The target was the putative peptidoglycan binding domain-containing protein from Lentzea.

Target sequence: MTDDWGDEGELSRSTFPNSSATGIWQKVLYADGYLTVNDIDCRFGPGTESATIRWQAARGLGDDGRVGPLTFGRADNQLRATSDPEIFRYDGTNHDEYFLRVNGRYELFPGHVAYYRSISSAC

Starting nanobody sequence: QVQLQESGGGLVQPGGSLRLSCAASGFTFSTSSMRWYRQAPGEEREFVAFISSDGELINYADSVKGRFTISRDNGKNTLYLQMNSLKPEDTAVYFCVAGLKTGTHSWGQGTQVTVSS

Modelled complex:
Amino acid sequence: MTDDWGDEGELSRSTFPNSSATGIWQKVLYADGYLTVNDIDCRFGPGTESATIRWQAARGLGDDGRVGPLTFGRADNQLRATSDPEIFRYDGTNHDEYFLRVNGRYELFPGHVAYYRSISSAC
Amino acid sequence: QVQLQESGGGLVQPGGSLRLSCAASGFTFSTSSMRWYRQAPGEEREFVAFISSDGELINYADSVKGRFTISRDNGKNTLYLQMNSLKPEDTAVYFCVAGLKTGTHSWGQGTQVTVSS
């Protein structure tokens, strides 16, 4: 999962539903107050879909509960660089959330690159 | 040139404590994320702990949570690992690892920790 969120595919209940990339998306939903920290489980289930629909609707996007380039790209545009080149901050409506990016790839947990095609043991 | 020099390793009994230090030079320590990794004989390097440049983001491997504490002193360009309640399975070479602004990591030479009765 690289610095252009959403360019590697779509996240949904039917596409890559068990993935560490889903964990990255759930951190965004948590930061904006649509999920709790315990909902960050890397599993795109009905709760994550409902939260995604609400997140999209609040932002005037197509509220289909699917995280494609437009949805993920909207969240990506809210990432801010910090003085630490590996740390990016998402200023969520409810929480500030931090994203680790190492060698051009986002990590859900240190040493655990976020992937669309696999779930991480850190989940 | 980037230099990371670990110290404070040694032989300790189970239940004991050690404090590792890593002296850093040749890069801007105060803007670099820092990590501890360890490697037991015949095994892959294993993540131990992470600290962001300002100390606000800290993560631990599950196997060390509650026993190990990562910290840093940006005034002294030094990274620390306080290791308490040591177990034989903590026996490993411990590496200091710096996240550089080039997007790459730099590794120290490591310090041996041996937990044995």
């Amino acid at each position: 999962m690289t610095d252009d969120w959403g360019d590697e595919g779509e996240l949904s209940r039917s596409t890559f539903p068990n993935s560490s990339a889903t964990g990255i998306w759930q951190k965004v939903l948590y930061a904006d107050g649509y999920l709790t920290v315990n909902d960050i489980d890397c599993r795109f289930g009905p709760g994550t879909e409902s939260a995604t629909i609400r997140w999209q609707a609040a932002r005037g996007l197509g509220d289909d509960g699917r995280v494609g380039p437009l949805t993920f790209g909207r969240a990506d545009n809210q990432l801010r660089a910090t003085s630490d080149p590996e740390i990016f901050r998402y200023d969520g409506t409810n929480h500030d959330e931090y994203f680790l990016r190492v060698n051009g790839r986002y990590e859900l947990f240190p040493g655990h690159v976020a992937y669309y095609r696999s779930i991480s043991s850190a989940c | 040139q980037v230099q990371l020099q670990e110290s404070g390793g040694g032989l300790v009994q189970p239940g004991g404590s050690l404090r590792l230090s890593c002296a850093a030079s040749g890069f801007t320590f105060s803007t670099s994320s820092m990590r501890w990794y360890r490697q037991a004989p015949g095994e892959e390097r294993e993540f131990v702990a992470f600290i962001s440049s300002d100390g606000e983001l800290i993560n631990y491997a599950d196997s060390v949570k509650g026993r190990f504490t990562i910290s840093r002193d940006n005034g002294k360009n030094t990274l620390y690992l306080q290791m308490n309640s040591l177990k034989p399975e903590d026996t490993a070479v411990y590496f200091c690892v710096a996240g550089l602004k080039t997007g790459t990591h730099s590794w120290g030479q490591g310090t041996q920790v041996t937990v044995s009765s």

Every structure described here, and every gain, loss or tie, was a computational estimate rather than a measurement.

The first round tried S32D in the binder's CDR1 (residues are numbered sequentially along each chain). With it in place, the binder was predicted to fall far short of the starting design. S32 had only grazed target D84, and the variant could not be placed confidently on the target. Repulsion between the two aspartates may have contributed.

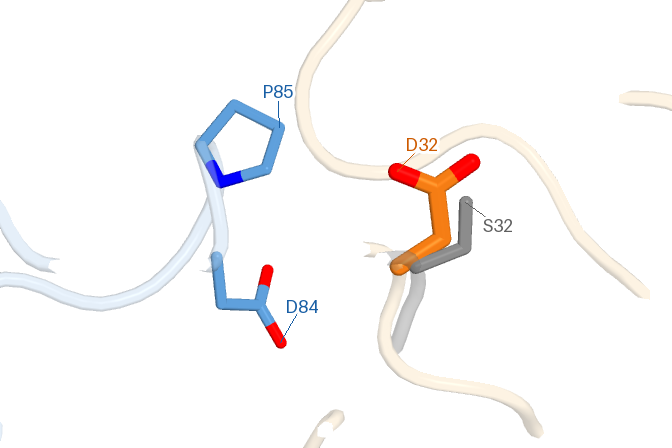
S32D overlaid on the earlier pose near target D84 and P85, with the old side chain gray, the new one orange and target residues blue. Throughout, dashed lines are the polar contacts of just the one model drawn; the text counts only contacts that most of the models share.

Next came F50Y in CDR2, and predicted affinity dropped sharply from the start. F50 had rested against target I87, L100 and P110, whereas the tyrosine variant had no reliable binding position. Tyrosine adds only a hydroxyl, which may have been costly to bury among these nonpolar residues.

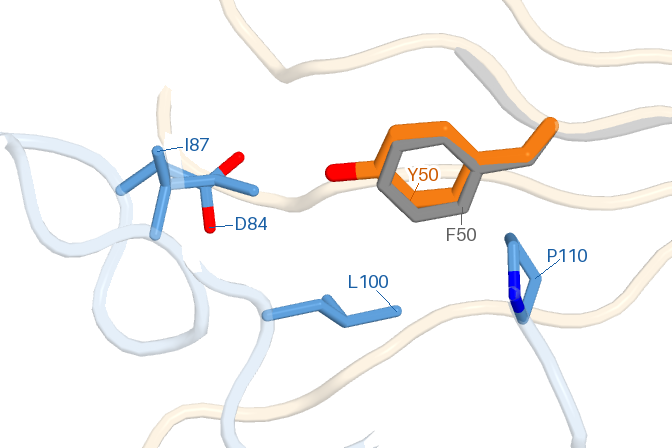
F50Y overlaid on the earlier pose, with target D84, I87, L100 and P110.

L100D, in the binder's CDR3, made the modelled binder less sticky than the starting design. The leucine had no lasting contact with the target, so the contacts did not explain the decline or the variant's uncertain placement.

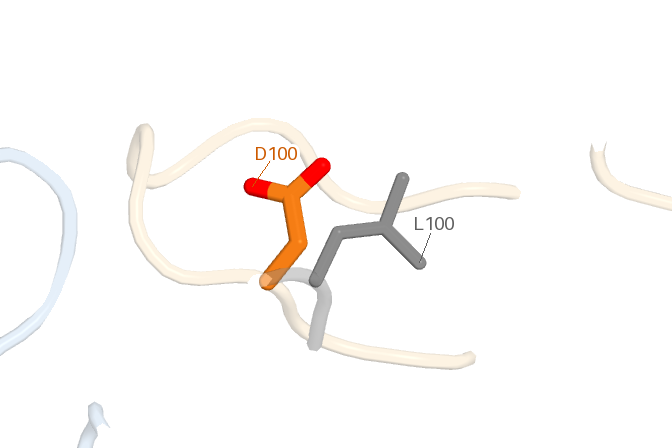
Binder substitution L100D, with no target residue near enough to draw.

With S53H in CDR2, the binder was predicted to underperform the start by a wide margin. S53 had nestled against target D84 and hydrogen-bonded to it through both backbone and side chain. Histidine gave no dependable complex, perhaps because its ring was too bulky for that arrangement.

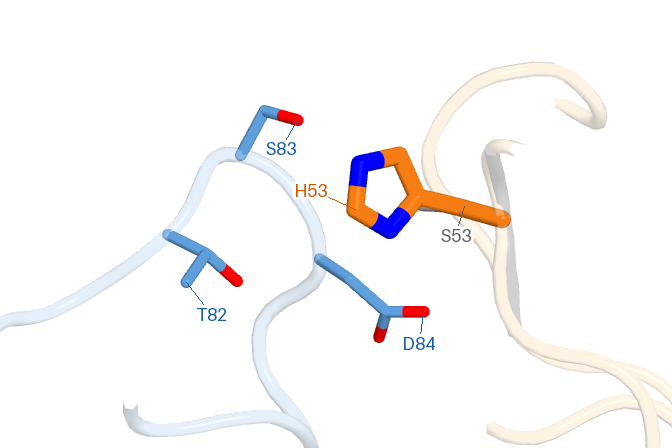
S53H overlaid on the earlier pose, with target T82, S83 and D84.

For S53K, computed affinity was far below that of the start, and the binding position was unresolved. Lysine might seem a natural partner for target D84, but its long side chain probably could not reproduce serine's close fit.

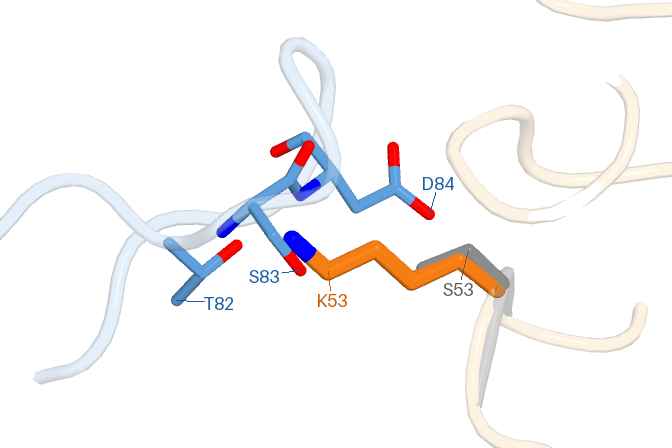
S53K overlaid on the earlier pose, with target T82, S83 and D84.

S53D left the binder much less sticky than the start in the prediction, again without a trustworthy placement. Aspartate is compact, but it would have brought a negative charge to where serine had bonded with the acidic target D84.

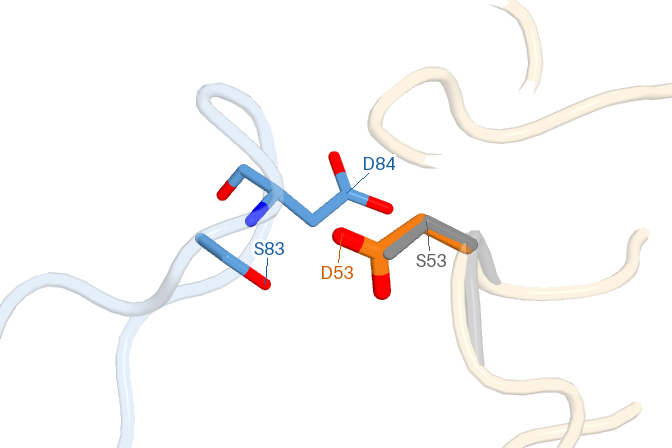
S53D overlaid on the earlier pose, with target S83 and D84.

Carrying L100P in CDR3, the binder was predicted to trail the start badly. There was no steady leucine contact to lose, yet no convincing complex emerged. Proline restricts the backbone and aspartate had also done poorly, so leucine may have helped the loop keep its shape.

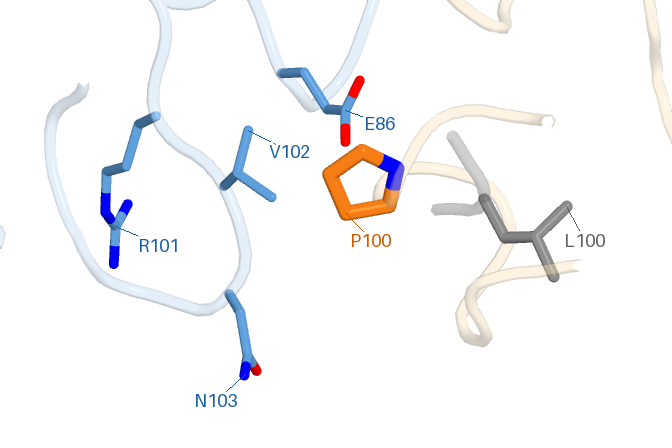
Binder substitution L100P overlaid on the earlier pose, with target E86, R101, V102 and N103.

S32N revisited CDR1, and estimated affinity fell steeply from the start. Serine's faint contact with target D84 gave way to an uncertain binding position. Because asparagine is neutral, charge alone could not account for this position's sensitivity, and serine's small size may have mattered.

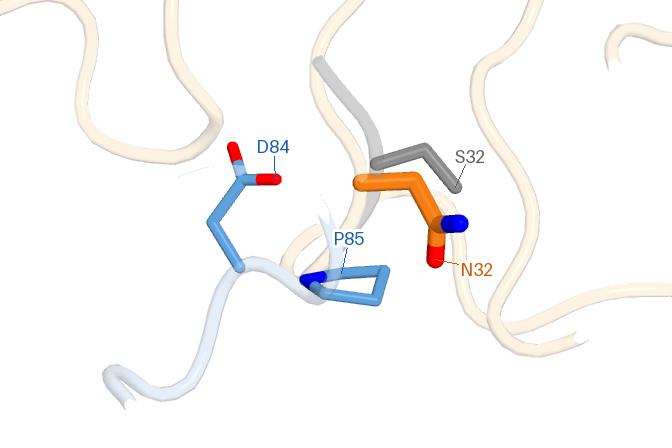
S32N, with target D84 and P85.

One residue along, S33N rendered the modelled binder far less sticky than the start. S33 had made backbone and side-chain hydrogen bonds to target D84, while the variant found no reliable fit. Asparagine can also donate hydrogen bonds, but its longer reach probably did not suit the spacing.

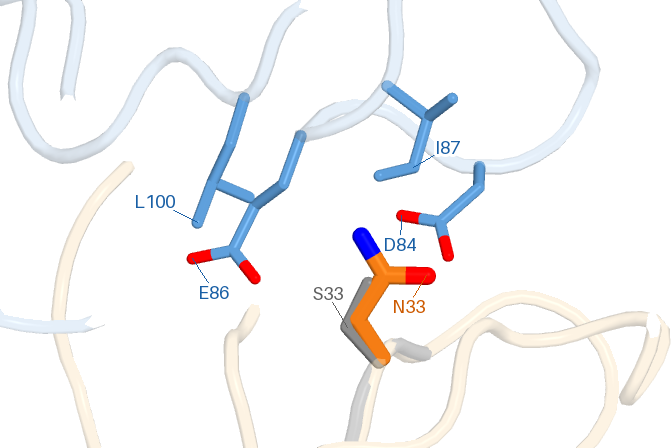
S33N overlaid on the earlier pose, with target D84, E86, I87 and L100.

With T31I in CDR1, the binder was predicted to outperform the starting design. Threonine had merely brushed target S83, D84 and P85, whereas isoleucine settled against S83, plausibly helped by its larger nonpolar surface. Elsewhere, binder E56 gained contact with target Y98, and binder H105 stopped resting on target V102. T31I was kept, giving a new best design so far.

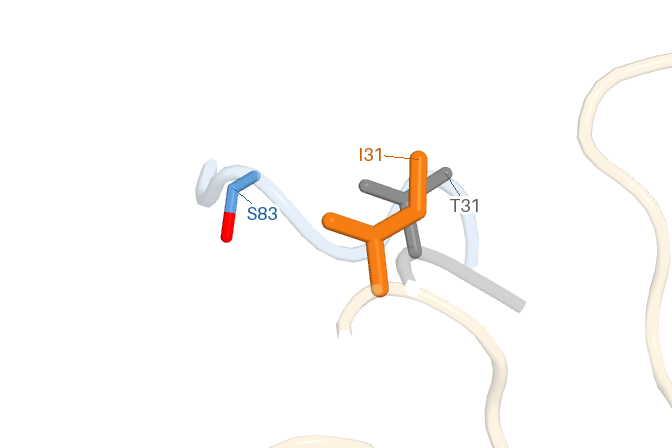
T31I, with target S83.

N59Y was then added in CDR2, and predicted affinity improved over T31I alone. Both asparagine and tyrosine lay against target F109 and P110. The partners were unchanged, but an aromatic ring probably complemented the phenylalanine and proline rings better than a small polar amide. N59Y was carried forward with T31I.

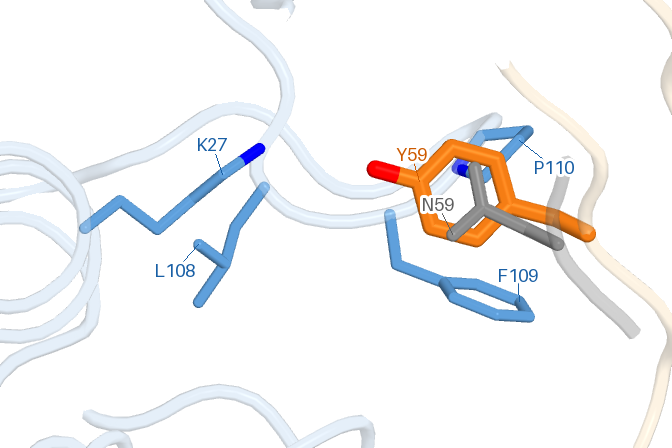
N59Y, with target K27, L108, F109 and P110.

F50Y, retried on T31I+N59Y, was computed to make the binder far less sticky than that design. Tyrosine still met target I87, L100 and P110, but the surrounding contacts shifted. Binder S33 traded a hydrogen bond to target D84 for one to E86, and binder I31 and S52 lost their packing against target S83 and I87, respectively. New contacts from binder Y59 to target L100 and from binder H105 to target V102 apparently did not compensate. Making room for the hydroxyl may have disturbed the wider fit.

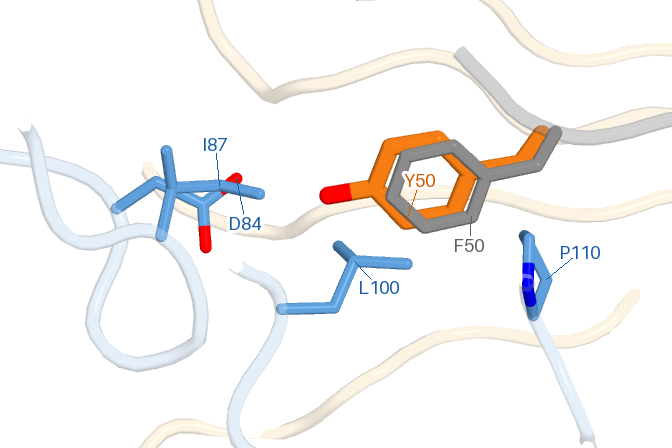
F50Y, with target D84, I87, L100 and P110.

With S32K, the binder was predicted to underperform the best design so far, still T31I+N59Y. Serine had skimmed target D84, and lysine only skimmed D84 and P85, forming no salt bridge. Acidic, neutral and basic replacements had now all lost ground, consistent with a preference for a small residue.

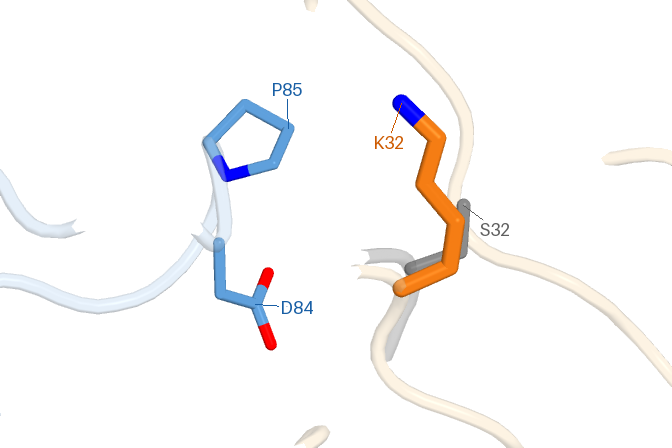
S32K, with target D84 and P85.

For L57D in CDR2, expected affinity was greatly diminished relative to the best design so far. Leucine had leaned on target Y98, but aspartate held no stable contact. Binder F47, S52 and E56 also lost their packing against target F109, I87 and Y98, respectively. In exchange, binder R35 gained a salt bridge to target E107, binder G103 a backbone hydrogen bond to target N103, and binder H105 contact with target V102. These gains seemingly could not offset the lost nonpolar packing.

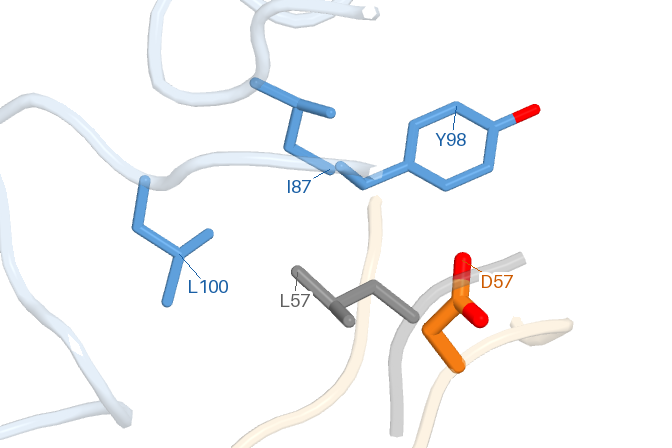
L57D, with target I87, Y98 and L100.

L57V made the modelled binder stickier than the best design so far. Valine kept leucine's contact with target Y98 and added one with I87, although binder E56 no longer lay against Y98. The shorter, branched side chain may have fitted this hydrophobic patch more snugly. L57V was kept alongside T31I and N59Y.

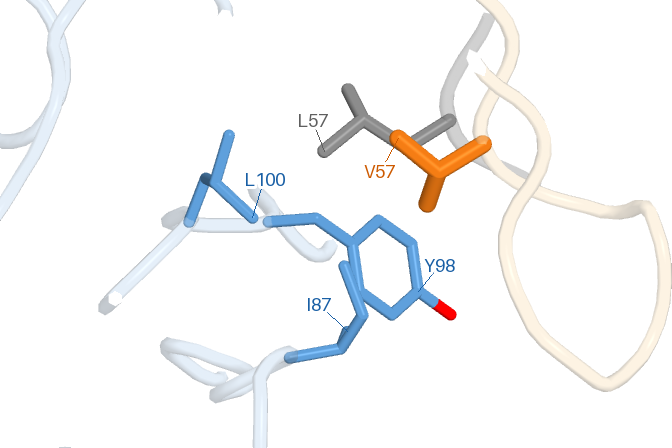
L57V, with target I87, Y98 and L100.

With S53N in place, the binder was predicted to roughly match T31I+L57V+N59Y. Asparagine preserved the packing and backbone hydrogen bond with target D84, while a bond to target S83 replaced serine's other bond to D84. Being neutral and fairly compact may have let it fit where histidine, lysine and aspartate had not, though those were tried on the starting design. S53N was not carried forward.

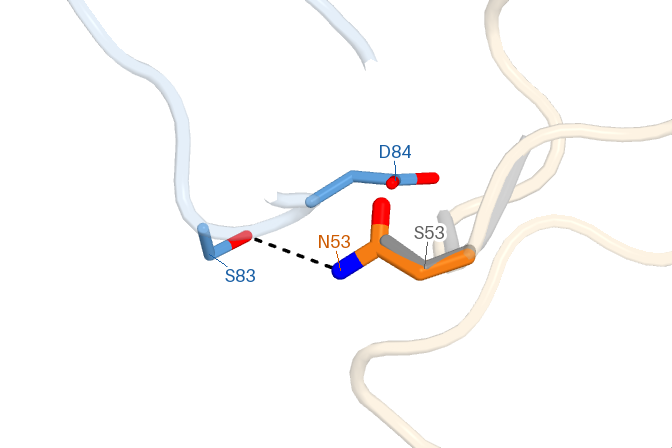
S53N, with target S83 and D84.

For F50I, computed affinity sank far below that of the best design so far. Phenylalanine had spanned target I87, L100 and P110, whereas the isoleucine variant could not be positioned with confidence. Taken with F50Y, this suggested that the site needed a flat ring without a polar tip, and that hydrophobicity alone was insufficient.

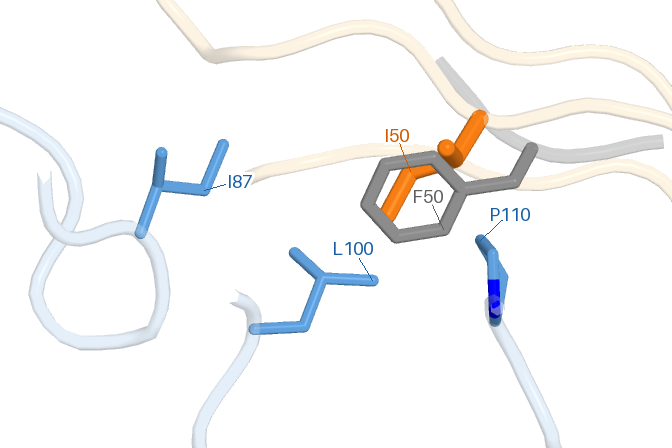
F50I, with target I87, L100 and P110.

The best design overall was T31I+L57V+N59Y, which had a confidently modelled interface and was predicted to bind far better than the start.

Final sequence: QVQLQESGGGLVQPGGSLRLSCAASGFTFSISSMRWYRQAPGEEREFVAFISSDGEVIYYADSVKGRFTISRDNGKNTLYLQMNSLKPEDTAVYFCVAGLKTGTHSWGQGTQVTVSS

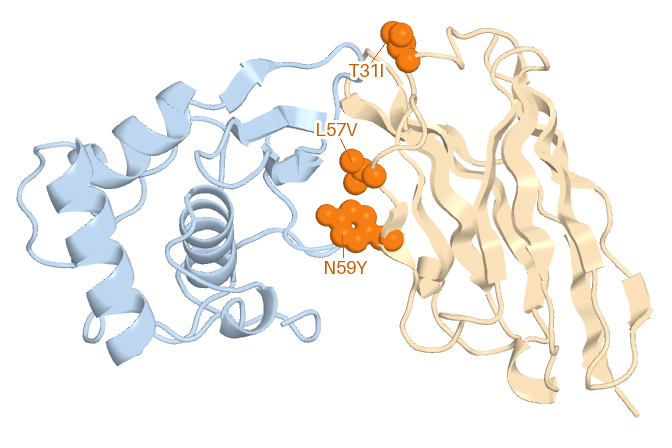
The whole final complex, with the target pale blue, the binder pale orange and the side chains of T31I, L57V and N59Y as orange spheres.

For this target, the predictions favored a binder that met an acidic loop with precise polar contacts and covered the neighboring hydrophobic surface. On the polar side, binder S33 and S53 hydrogen-bonded to target D84, and asparagine was tolerated at 53 but not at 33. Binder R35 formed a salt bridge and H105 a hydrogen bond with target E86, although neither was varied.

On the hydrophobic side, the predictions favored phenylalanine at binder position 50 against target I87, L100 and P110, a compact nonpolar valine at 57 against target I87 and Y98, and an aromatic tyrosine at 59 against target F109 and P110. Binder F47 and S52 supplied further packing, and isoleucine at 31 added a contact with target S83.

The predictions disfavored charged or bulky residues at binder position 53, larger replacements for S32 or S33, a hydroxyl or loss of the ring at 50, an acid at 57, and aspartate or proline in place of binder L100. Lysine near target D84 did not help either. Every predicted gain came from a nonpolar or aromatic side chain that packed against the target while leaving the hydrogen bonds to D84 intact.